Scientist: The target is YoeB, a putative mRNA interferase from Methylobacter sp., and the binder is a nanobody.

Target sequence: MISFEQQGWEDYLFWQQTDKTKIKRINQLIRDIQRDPFDGIGKPEALRHGLTGLWSRRIDDEHRLIYSVNDKKIIIAQCRYHYGD

Starting nanobody: DVQLVESGGGSVQAGGSLRLSCAASGKTFDIAVMGWFRQAPGKEREGVAAGVIDIDFLYYADSVKGRFTVSLDNAENTVYLQMNSLKPEDTALYYCAATFFVAANLLPPENMDYWGQGTQVTVSS

Where is the site?

Colleague: It spans the target's strand residues I2, S3 and F4 and helical residues including W9, Y12, L13, Q16, N27, I30, R31 and Q34. Numbering runs sequentially along each chain, not by an antibody scheme. All structures and binding outcomes here are computed predictions, not measurements.

Scientist: Each round edits the current lead, initially the starting nanobody. Is F57L, in CDR2, bad news for binding?

Colleague: Yes, it's predicted to be bad news. F57 packs against the target's I2, S3, F4 and W9, whereas the leucine variant has no reliable pose. That largely hydrophobic patch probably suits a broad, flat ring.

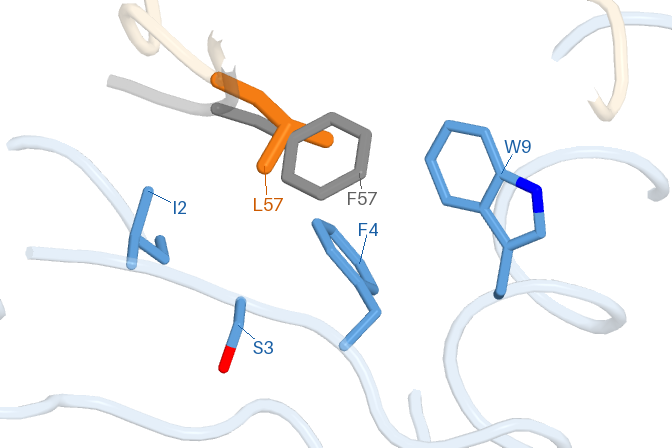
F57L near target I2, S3, F4 and W9, with the old side chain gray, the new one orange and target residues blue. Each close-up shows one of several predicted models, with close polar atoms joined by dashes; the text follows the consensus of the predictions, so the two can differ.

Scientist: What's the effect of D56S, next door?

Colleague: Strongly positive in the prediction, so it becomes the current lead. Aspartate grazes the target's I2 and Q34, serine only Q34, and the binder's D54 stops packing on target N27. Those contacts don't explain the gain, though shedding an unpaired charge may help.

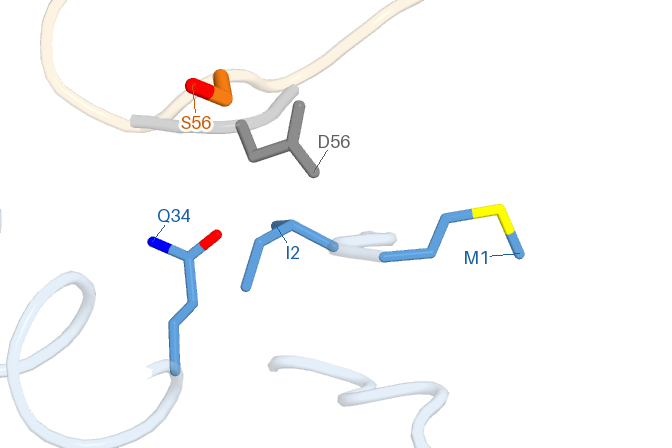
D56S beside target M1, I2 and Q34.

Scientist: Is I55Q, also in CDR2, deleterious?

Colleague: Yes, severely so in the model. I55 nestles against the target's F4, Y12, N27 and I30; with glutamine, no dependable pose emerges. A polar amide is probably a poor substitute among mostly nonpolar neighbours.

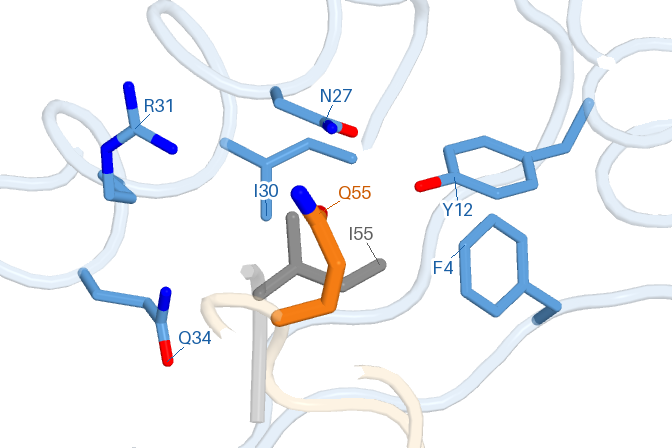
I55Q laid onto the earlier pose, near target F4, Y12, N27 and I30.

Scientist: Are V52R, D54L and F57Y together bad news?

Colleague: Yes, predicted binding is far worse, and the pose is uncertain. In the current lead, V52 brushes the target's W9 and Y12, D54 brushes N27 and R31, and F57 covers the hydrophobic patch. With three CDR2 changes at once, none can be singled out.

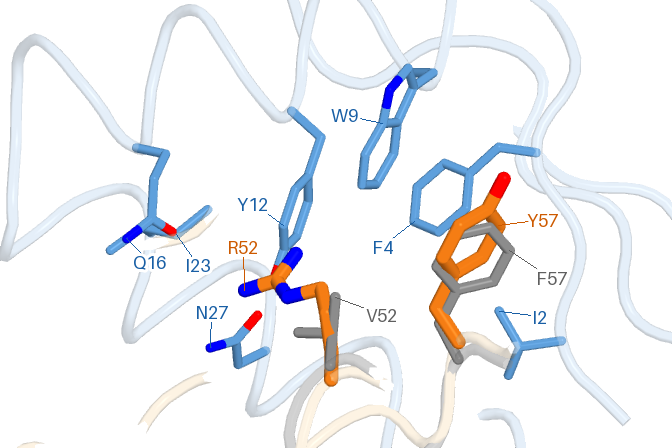
F57Y and V52R laid onto the earlier pose, near target I2, F4, W9 and Y12.

Scientist: What's the effect of D54H with A103G and A104V in CDR3?

Colleague: Strongly negative, the model says, with no settled pose. Beforehand, D54 lies lightly against target N27 and R31, A103 skims W9 and L13, and A104's backbone hydrogen-bonds to W9. Branched valine might crowd that bond, but the other edits could equally be responsible.

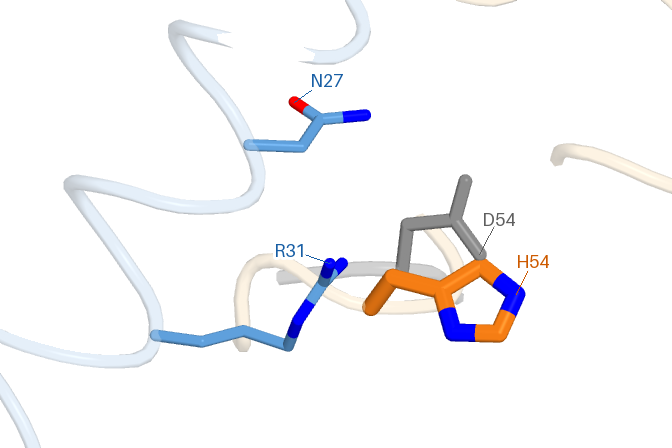
D54H laid onto the earlier pose, beside target N27 and R31.

Scientist: Is A103R alone deleterious?

Colleague: No, it's predicted to be neutral, and the current lead stays. Arginine, like alanine, only skims the target's W9 and L13, suggesting that the long side chain has room to point away.

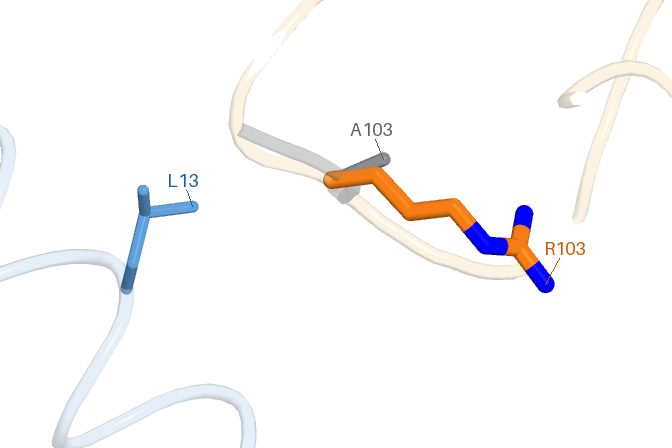
A103R beside target L13.

Scientist: Is A32L, in CDR1, bad news?

Colleague: Yes, very bad news for predicted binding. A32 has no persistent target contact, yet leucine leaves the complex without a trustworthy pose. The extra bulk may disturb the binder's own loops.

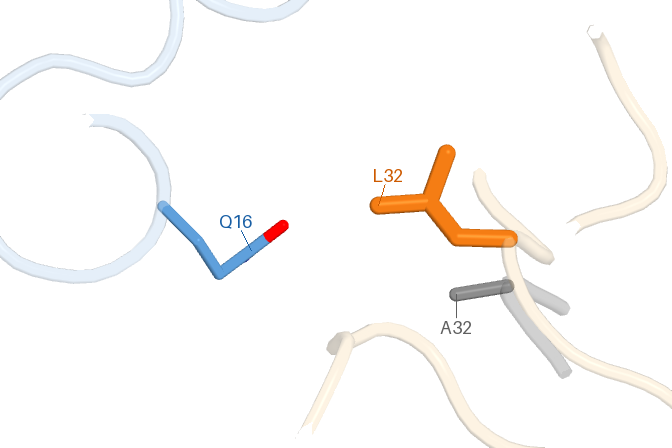
A32L near target Q16.

Scientist: What does F101S, in CDR3, do?

Colleague: It's computed to be neutral and isn't kept. Phenylalanine just reaches the target's Q16, and serine makes no lasting contact. This ring seems to contribute little to the interface.

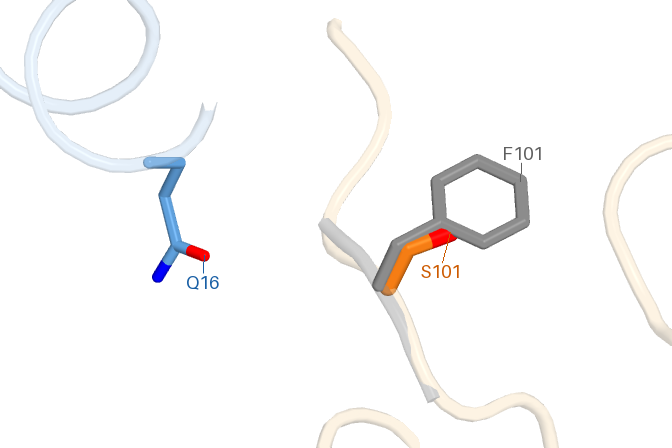
F101S near target Q16.

Scientist: Is the combination of I53V, D54E and A103R deleterious?

Colleague: No, it's predicted to be advantageous, and all three enter the current lead. Where D54 only brushes the target's N27 and R31, E54 packs against both, hydrogen-bonds to N27 and forms a salt bridge with R31. Position 53 stays off the target, and 103 keeps its glancing contacts. Glutamate's extra methylene plausibly brings the carboxylate within reach, though this round doesn't isolate it.

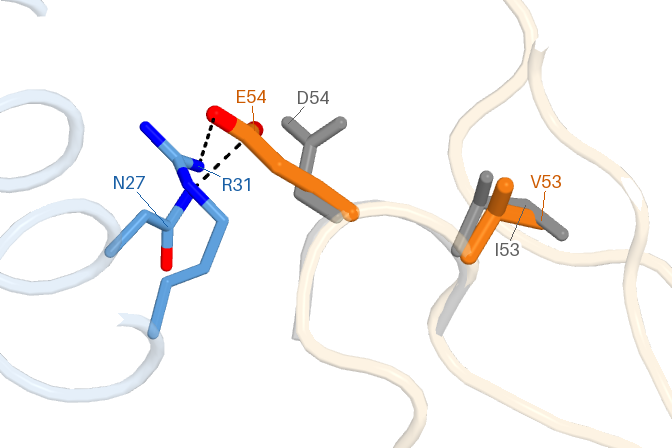
D54E and I53V, with target N27 and R31.

Scientist: Is A32L bad news on this new background?

Colleague: Yes, the model again puts it far behind. Leucine now grazes the target's Q16, where alanine has no steady contact. That doesn't explain the loss, but both rounds suggest little room here.

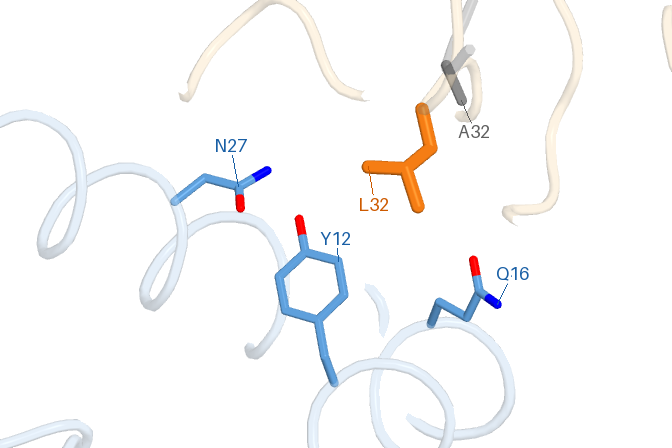
A32L near target Y12, Q16 and N27.

Scientist: What's the effect of F57M?

Colleague: Negative, by prediction. Methionine keeps the packing on target I2, F4 and W9 but loses S3. A flexible hydrophobic chain apparently replaces the ring only in part.

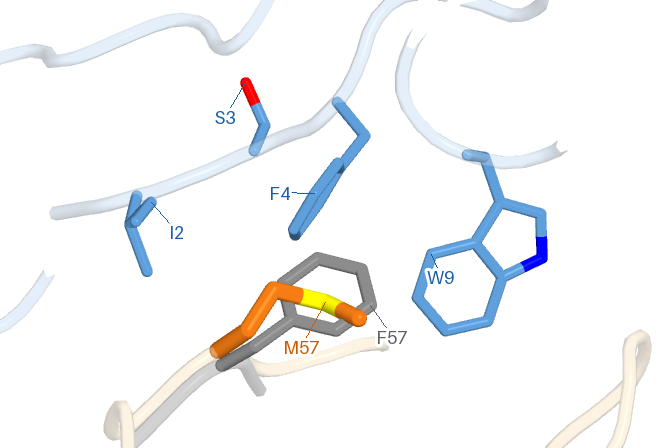
F57M against target I2, S3, F4 and W9.

Scientist: Is L106W, in CDR3, deleterious?

Colleague: Yes, the computed drop is large. Leucine lightly touches the target's W9, and tryptophan yields no credible pose. The indole may be too big for that space.

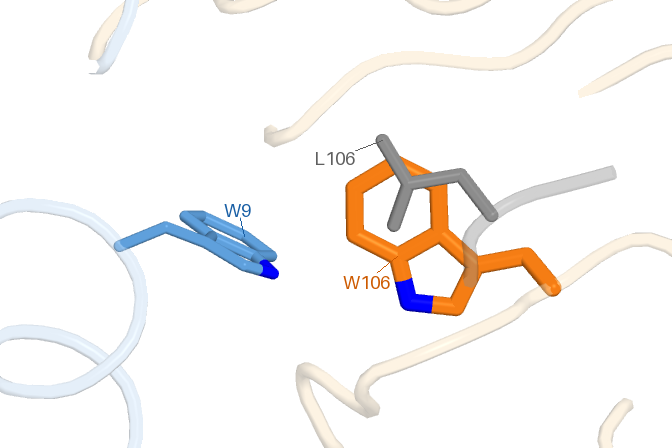
L106W beside target W9.

Scientist: Are I55T, F57V and R103L bad news together?

Colleague: Yes, they're modelled as far worse, without a reliable pose. In the current lead, I55 has its packing plus a backbone hydrogen bond to target Q34, F57 covers its patch, and R103 is peripheral. Shrinking two hydrophobic anchors is a likely cause, but the shares can't be separated.

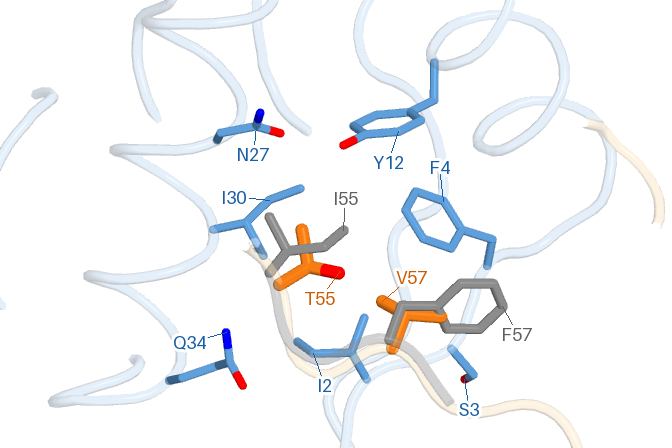
I55T and F57V laid onto the earlier pose, near target I2, F4, Y12 and I30.

Scientist: What's the effect of V53I, E54D and R103S?

Colleague: Strongly negative in the prediction. Aspartate loses the hydrogen bond to target N27 and the salt bridge with R31, retaining only faint contact. Contacts at 53 and 103 are unchanged. This supports the idea that the acid's length matters, although again three residues change together.

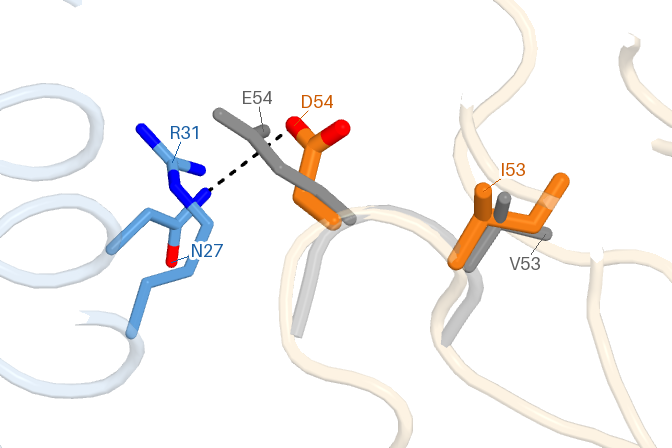
E54D and V53I, with target N27 and R31.

Scientist: Is F57V by itself deleterious?

Colleague: Yes, predicted binding falls sharply. Valine still packs on the target's I2 and F4 but loses S3 and W9. It seems too short to span strand and helix as phenylalanine does.

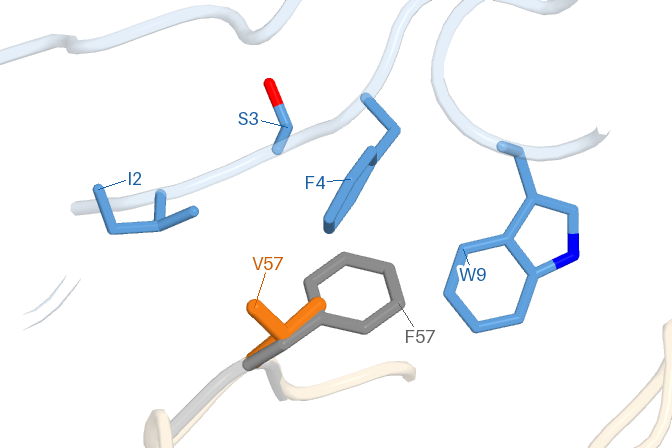
F57V near target I2, S3, F4 and W9.

Scientist: Is A104G bad news?

Colleague: No, it's predicted to be good news, and it joins the current lead. A104's backbone hydrogen bond to target W9 disappears, and glycine only grazes W9 and L13. However, the binder's N105 now hydrogen-bonds to W9, and L106 packs against it. Removing the methyl probably lets CDR3 settle more closely around the indole.

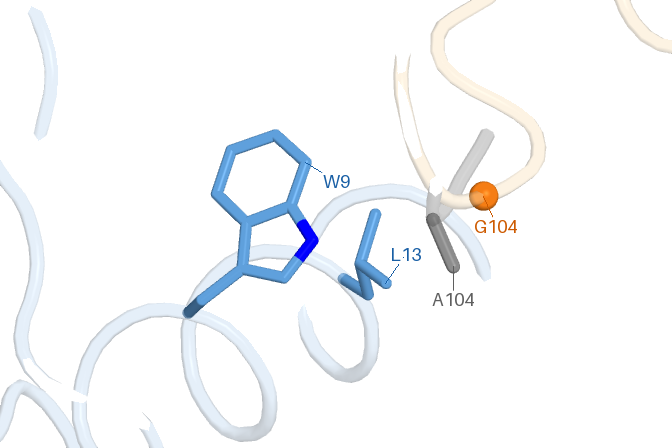
A104G beside target W9 and L13.

Scientist: What's the effect of V102T, N105D and E110S, all in CDR3?

Colleague: Negative, according to the model. T102 keeps valine's packing on target W9 and Q16 and adds L13, D105 keeps the hydrogen bond to W9, and position 110 stays out of steady contact. The contacts don't account for the decline; added polarity near W9 is one possibility.

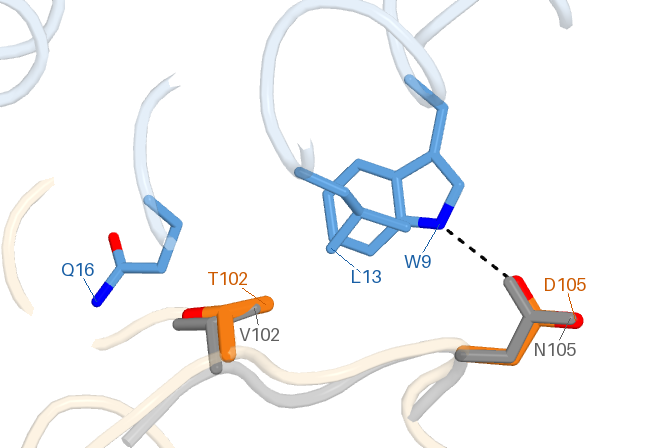
V102T and N105D, with target W9, L13 and Q16.

Scientist: Which design comes out best overall?

Colleague: The one carrying I53V, D54E, D56S, A103R and A104G. It's predicted to bind far better than the start, with a confidently modelled interface.

Final nanobody: DVQLVESGGGSVQAGGSLRLSCAASGKTFDIAVMGWFRQAPGKEREGVAAGVVEISFLYYADSVKGRFTVSLDNAENTVYLQMNSLKPEDTALYYCAATFFVRGNLLPPENMDYWGQGTQVTVSS

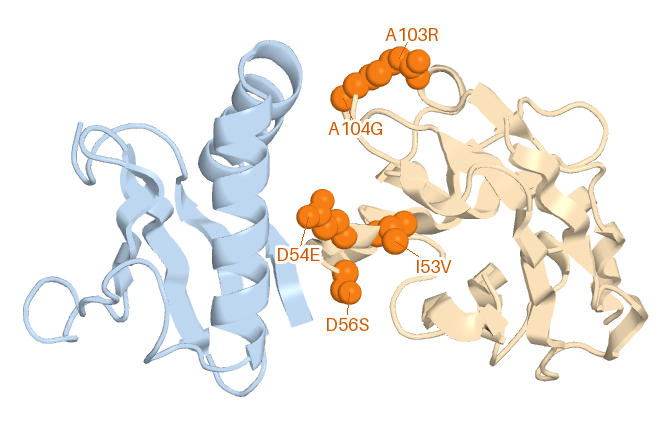
The final complex, with the target pale blue, the binder pale orange and side chains differing from the start as orange spheres.

Scientist: What does this target want from a binder?

Colleague: The predictions favor two hydrophobic anchors in CDR2: isoleucine at 55 against the target's F4, Y12, N27 and I30, and phenylalanine at 57 across I2, S3, F4 and W9. Beside them, they favor glutamate at 54, long enough to reach target N27 and R31, and serine over aspartate at 56.

In CDR3, they favor surrounding the target's W9, with V102 and L106 packing, N105 hydrogen-bonding, and glycine at 104 apparently making room. Binder positions 101 and 103 look more forgiving. They disfavor a polar side chain at 55, trading the ring at 57 for a nonaromatic chain, and extra bulk at 32 or 106.